The target was an archaeal PRC-barrel domain-containing protein.

Target sequence: MAKILAKNLANKRVMLTDGSELGTANNVIMETHTGELLYLLVKPSTVVDTSKYKTQDGYLLIPFEAVRAAKDYAIVDKKLITGSDFD

Starting antibody Fv, with heavy (HC) and light (LC) chains each numbered sequentially: VH: QVQLVQSGAEVKKPGSSVKVSCKASGGTFTIYEDGWVRQAPGQGLEWVGSVLTVIGPTNYARKFQGRVTITADKSSNIAYMELTSLRFEDTAVYYCARDDLTAPFKASGSSDPEDAVWGQGTTVTVSS VL: QSALTQPPSASGSPGQSVTISCTGTYNDDGGMYLLSWYQQHAGKVPKLMIFEVSKRPSGVPDRFSGSKSGNTASLTVSGLQAEDEADYYCSSYDSSLKEDVFGGGTKLTVL

Predicted structure:
């Protein structure tokens, strides 16, 4: 059950919980059989080091469980995404 | 349980300013919004503005734009609302309220109710 | 800027149901999904009764229910009791104004 329509996330500014800006929300990736929202696609801002994130076609793939919607912002809990990509 | 305690009543002259504080205690929040709502005598509730903590952006009702500043000090857990160029119609009770924006998770698939906590109100009287 | 319209008053007898409406001018981009209802007794601070259209905070009796159809949200108070006599306000986020907005309030009288 999605309380937030995907179009309601489009063009929101995406911020980390540490106050830094990640980019702009673009779209979502959904499991087609269940309707489960898997990822938020974020167009990264020019200052973001994209090597720290899972990416596809130049977009950041942010796990949807880390995303909170608050008015005109999408807030990403940094604790739910940190440490995953440095092996 | 979070409690919000506001600063005491204020009597101000027109053209001056007031800064009301709202101290939170008794809880931990990672993502929350501190909002300010006022109520003139015999009138309804009116939203003044808010600050989205921890990232810091503010929103103000357009009628207060340019006269209000809302801030939060995360280290002391105190939020502030400052209103300048006071007018007689600014006489009201000013409430702070905190909204927890952490998404709830339940095995049943339903959300937990949000905790919406209000301060006791601060009476601001503008008189000459 | 009041985008939310409520009737100024409502009334009912003990044990009856009363419904209070809140009509917005929002388009239906889901802007009403954050609609809340507040109860305020005379001289008291407001209390959240319903959030996200139909959800009750802990401690709010299930005789208070919320629903939405189009641009109109409804608060229904069933099994009306004397203590339900209060002012009721709806509130929602207006994304075009970037503001929270309160309705004008409804005075509920228990006869």

All structures and binding changes described here were computed predictions rather than measurements.

## Round 1

HC I31F/T53P was predicted to strengthen binding and became the running best. HC Ile31 had rested against target Thr17, Arg68 and Ile75. In a shifted pose, the phenylalanine kept Ile75 and traded the others for Met15 and Gly19, while HC Phe105 picked up Thr17 and Arg68. HC Ser50 lost its hydrogen bond to target Lys71. HC position 53 made no lasting contact before or after, so any effect of the proline was probably through loop shape.

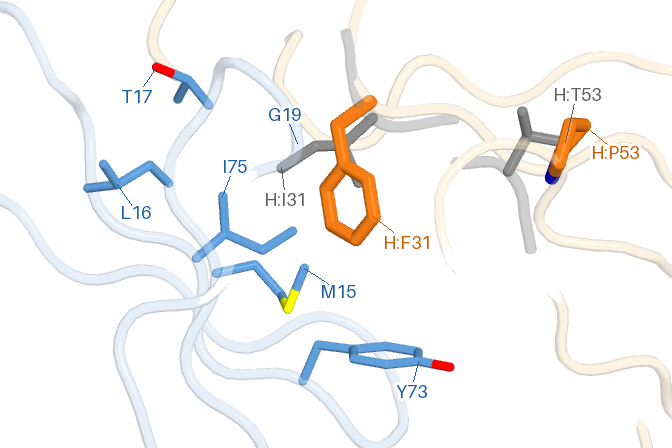
HC I31F/T53P near target Met15, Thr17, Gly19 and Ile75, with the old binder overlaid on the new pose, old side chains gray, new ones orange and target residues blue. These views use one predicted model apiece and draw its polar contacts as dashes; some don't hold up in repeat predictions, and the text doesn't count them.

## Round 2

With HC F105L and LC Y33S, the modelled interaction got weaker. The pose moved, and HC Leu105 gave up target Thr17, Ala66, Ile75 and Asp77 for Leu9, Phe64 and Ala69. LC Ser33 hardly reached target Leu5, where the tyrosine had packed. Losing either ring could have been responsible.

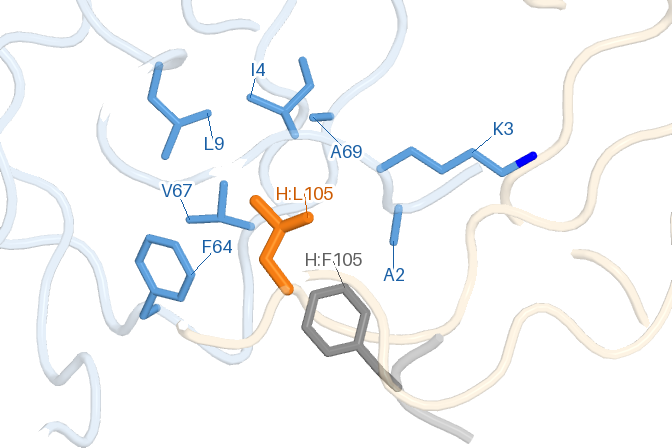
HC F105L among target Leu9, Phe64, Val67 and Ala69.

## Round 3

HC P57I/L101F gave a predicted gain and was carried forward. HC Leu101 had offered a backbone hydrogen bond to target Arg68, whereas the phenylalanine lay against Arg68, Ala70 and Ile75. HC Ile57 packed against target Tyr73, which the proline had only grazed. The pose shifted too, bringing HC Phe31 onto target Arg68 and Asp77. Fuller coverage of the nonpolar surface along these strands probably helped.

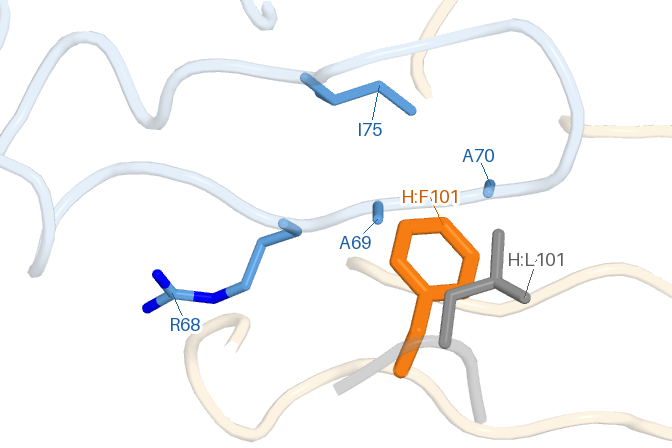
HC L101F beside target Arg68, Ala69, Ala70 and Ile75.

## Round 4

HC F101I/A107T was predicted to destabilize the complex. HC Ile101 only skimmed target Arg68, Ala70 and Ile75, while HC position 107 stayed peripheral. The likelier cause was that isoleucine, although hydrophobic, lacked the ring's reach and flat face.

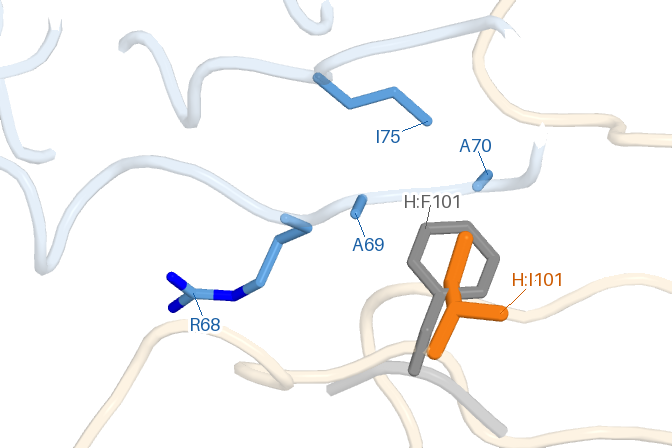
HC F101I beside target Arg68, Ala70 and Ile75.

## Round 5

HC T102Y/A103D brought a predicted loss. The backbone hydrogen bond at HC position 102 moved from target Arg68 to Ala69, and HC Asp103 settled against Arg68. HC Pro104 gained packing, but HC Leu52 and Val54 both came off target Ile75. That loss may have outweighed the new contacts.

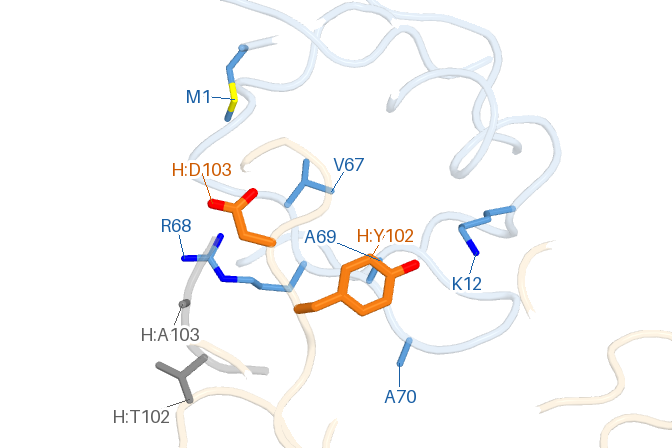
HC T102Y/A103D near target Val67, Arg68 and Ala69.

## Round 6

HC S50D/P104K was predicted to be very harmful. HC Asp50 gained a salt bridge to target Lys71, but HC Lys104 lost the proline's packing against target Arg68. Replacing a rigid residue with a flexible cation beside an arginine may have been costly. The aspartate may also have crowded the acids already paired with Lys71, HC Glu33 and LC Asp100.

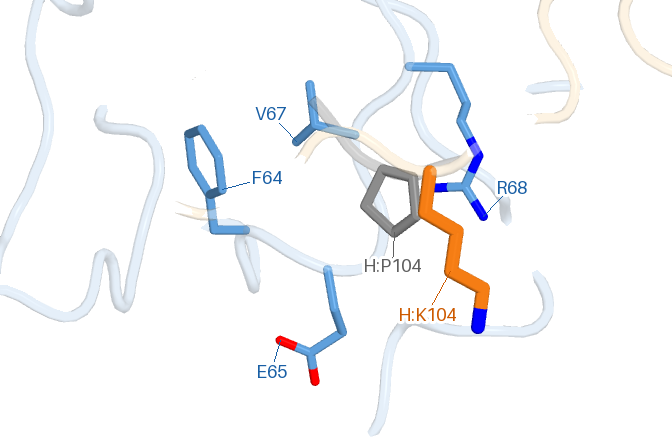
HC P104K near target Glu65, Val67 and Arg68.

## Round 7

Combining HC E33P with LC D29L made the modelled interaction much weaker. The variant could not be placed reliably, so its contacts were unknown. HC Glu33 had formed a salt bridge with target Lys71, whereas LC Asp29 had only brushed target Lys7. I would suspect the proline first, since it removed that bridge and constrained the backbone.

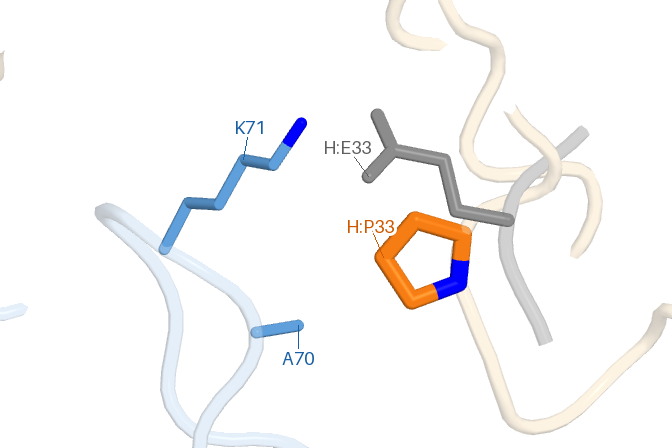
HC E33P with target Ala70 and Lys71.

## Round 8

HC T102I with LC Y93R produced a large predicted loss. LC Tyr93 had packed against target Lys71 and Asp72, hydrogen bonding to the latter. In a shifted pose, the arginine paired with Asp72 but put positive charge beside Lys71, and LC Lys98 lost its own bridge to Asp72. That looked like a poor trade, although HC Ile102 also switched its backbone bond from target Arg68 to Ala69.

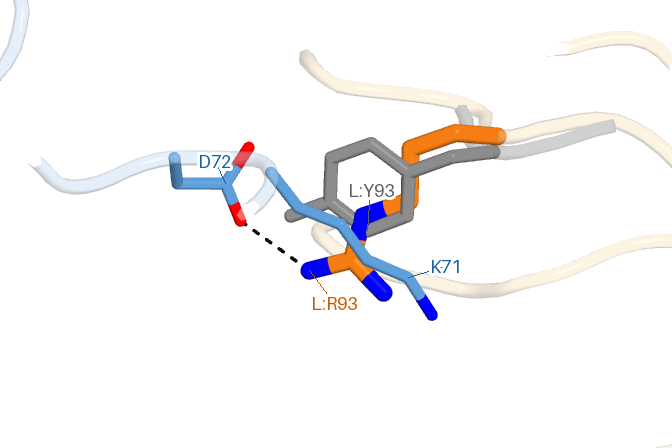
LC Y93R beside target Lys71 and Asp72.

## Round 9

LC Y33D/S95D was predicted to weaken binding. LC Tyr33 had contacted target Asn8 and hydrogen bonded to Lys12, and the aspartate did neither. LC Asp95 sat close to target Asp72, so repulsion plausibly added to the cost.

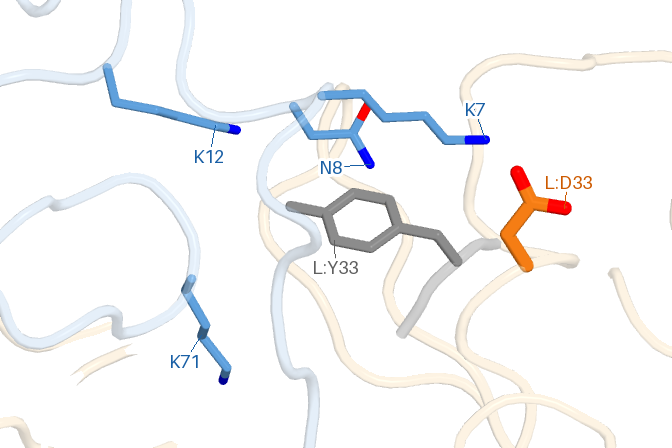
LC Y33D near target Lys7, Asn8 and Lys12.

## Round 10

HC A107P plus LC Y33K was predicted to be harmful. HC Pro107 made closer contact with target Leu37, but LC Lys33 lost the tyrosine's interactions with target Asn8 and Lys12. A positive charge may also have suited this lysine-rich region poorly.

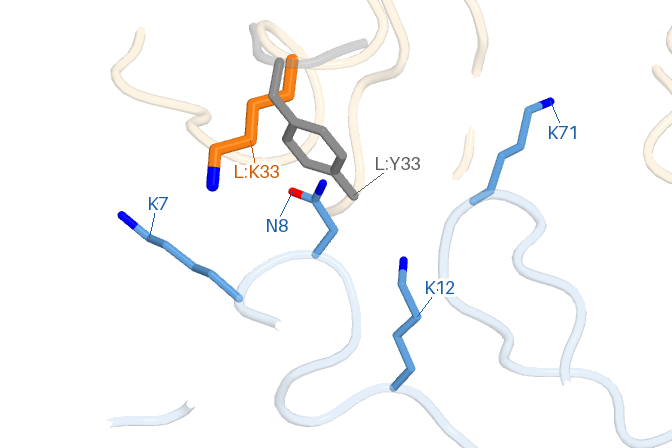
LC Y33K near target Lys7, Asn8 and Lys12.

## Round 11

HC L52I/F105M was predicted to stabilize the complex and became the running best. HC Phe105 by then lay against target Leu9, Phe64 and Ala69. Methionine kept these, added Lys12, Val67 and Arg68, and made a main-chain hydrogen bond with Val67. The HC Gly109 backbone also bonded to target Lys12, and HC Ser111 to the target Ala69 backbone.

HC Ile52 loosened its hold on target Ala70 and Ile75. My reading is that the flexible methionine let CDR-H3 seat more closely, though neither mutation was tested alone.

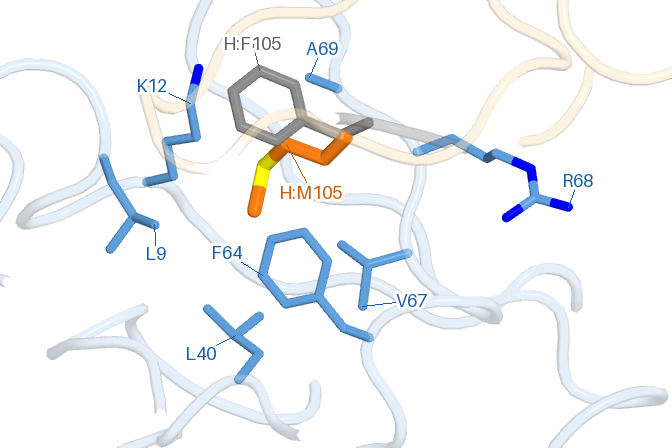
HC F105M among target Leu9, Lys12, Phe64, Val67, Arg68 and Ala69.

## Round 12

The modelled interaction weakened with HC S111M and LC Y33S. HC Met111 lacked the hydroxyl that had bonded to target Ala69, and LC Ser33 no longer reached target Asn8. HC Met105 and Gly109 also let go of target Lys12, suggesting a wider loosening of the loop.

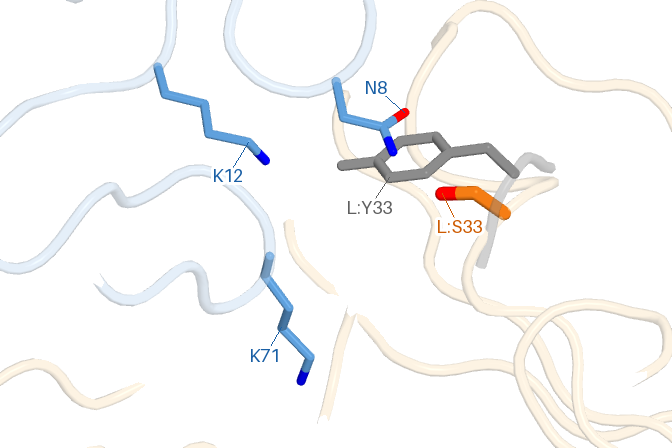
LC Y33S with target Asn8, Lys12 and Lys71.

## Round 13

LC D28S/L34I was predicted to be harmless, though it did not displace the running best. LC Ser28 lost a marginal contact with target Lys7, and LC Ile34 lost the leucine's packing against target Lys71. Both contacts appeared dispensable.

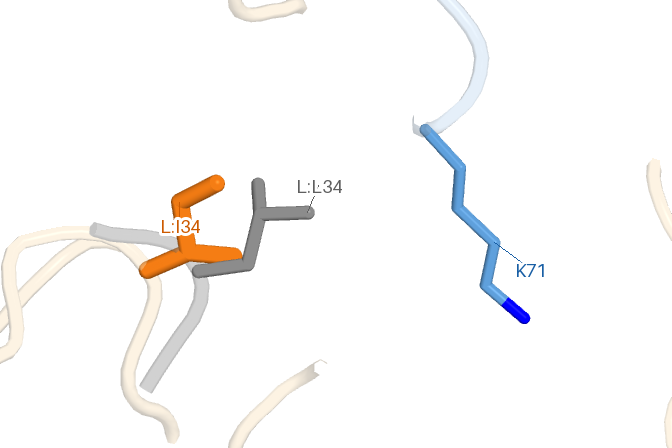
LC L34I with target Lys71.

## Round 14

HC F31D with LC D29Y was predicted to weaken binding sharply. HC Phe31 had covered target Thr17, Arg68, Ile75 and Asp77, whereas the aspartate offered only a salt bridge to Arg68. LC Tyr29 gave up the bridge that LC Asp29 had by then formed with target Lys7. The new ion pair apparently could not repay these losses.

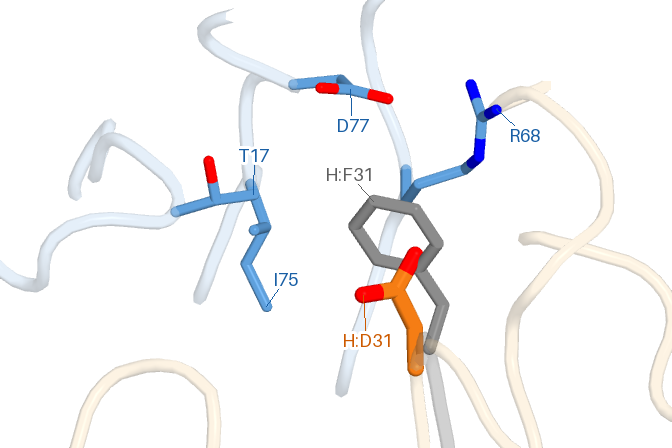
HC F31D near target Thr17, Arg68, Ile75 and Asp77.

## Round 15

HC K106D and LC Y93L together gave a predicted loss. HC position 106 remained on the fringe. LC Leu93 still packed against target Lys71 and Asp72 but lost the hydrogen bond to Asp72, which suggested a role for the tyrosine hydroxyl. The bond from HC Gly109 to target Lys12 disappeared as well.

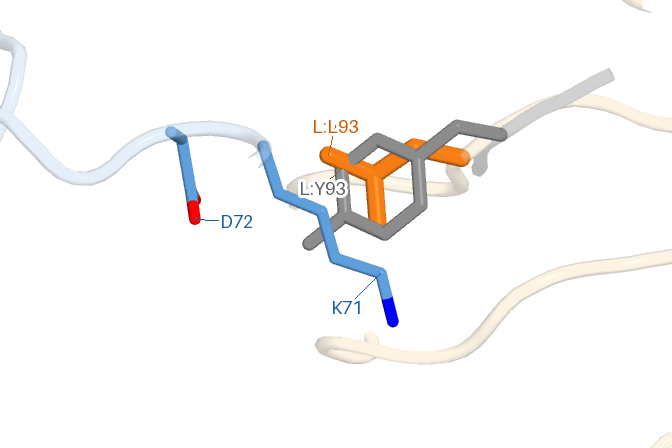
LC Y93L beside target Lys71 and Asp72.

## Round 16

HC T102S with LC Y33N left predicted binding essentially unchanged and was not kept. HC Ser102 preserved the backbone bond to target Arg68, while LC Asn33 only grazed target Asn8. The LC Tyr33 ring therefore seemed inessential, and earlier losses involving it may have reflected the particular replacement or its partner mutation.

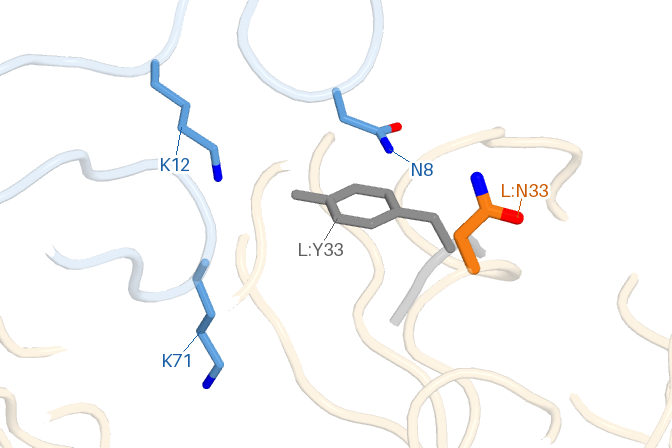
LC Y33N near target Asn8 and Lys12.

## Round 17

HC A107V with LC Y93I was predicted to destabilize the complex severely. HC Val107 contacted target Leu37, as the alanine had. LC Ile93 kept target Lys71 but lost both packing and hydrogen bonding to Asp72, and HC Ser111 lost its bond to target Ala69. Losing more of the Asp72 contact might explain why this variant fared worse than the one with LC Leu93.

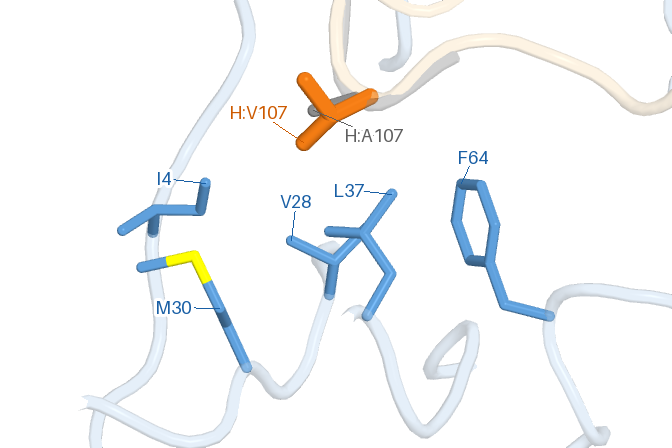
HC A107V near target Ile4, Leu37 and Phe64.

## What the predictions favor

The overall best design came from round 11 and carried HC I31F/L52I/T53P/P57I/L101F/F105M with an unchanged LC. Its interface was confidently modelled, and its predicted binding was much stronger than at the start.

Final sequence: VH: QVQLVQSGAEVKKPGSSVKVSCKASGGTFTFYEDGWVRQAPGQGLEWVGSVIPVIGITNYARKFQGRVTITADKSSNIAYMELTSLRFEDTAVYYCARDDFTAPMKASGSSDPEDAVWGQGTTVTVSS VL: QSALTQPPSASGSPGQSVTISCTGTYNDDGGMYLLSWYQQHAGKVPKLMIFEVSKRPSGVPDRFSGSKSGNTASLTVSGLQAEDEADYYCSSYDSSLKEDVFGGGTKLTVL

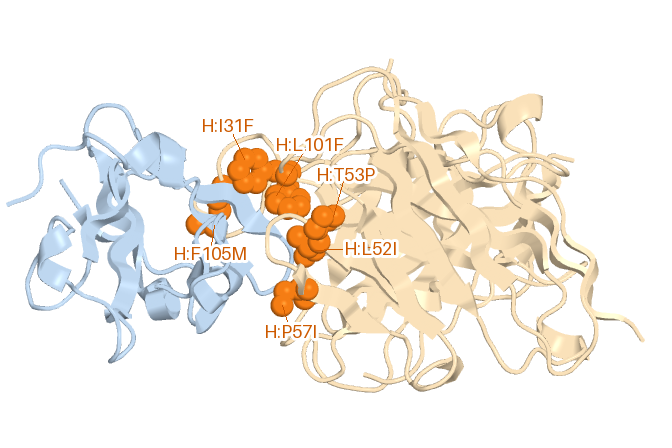
The final complex, with the target pale blue, the binder pale orange and side chains that differ from the start as orange spheres.

The predictions favored broad hydrophobic coverage of the target's strands: aromatic rings at HC 31 and 101 over target Arg68 and Ile75, and aliphatic side chains at HC 54, 55 and 57 across target Met15, Thr17, Tyr73 and Ile75. They also favored a flexible methionine at HC 105 beside target Leu9, Phe64 and Val67, supported by hydrogen bonds from small residues at HC 102, 109 and 111.

Around target Lys71 and Asp72, they favored keeping the original polar network, with acids at HC 33 and LC 100, lysine at LC 98 and tyrosine at LC 93. Mutations came in pairs, so these individual preferences remain inferences. The changes to avoid appeared to be removing the rings at HC 31 or 101, placing like charges together, and gaining a salt bridge at the expense of established packing.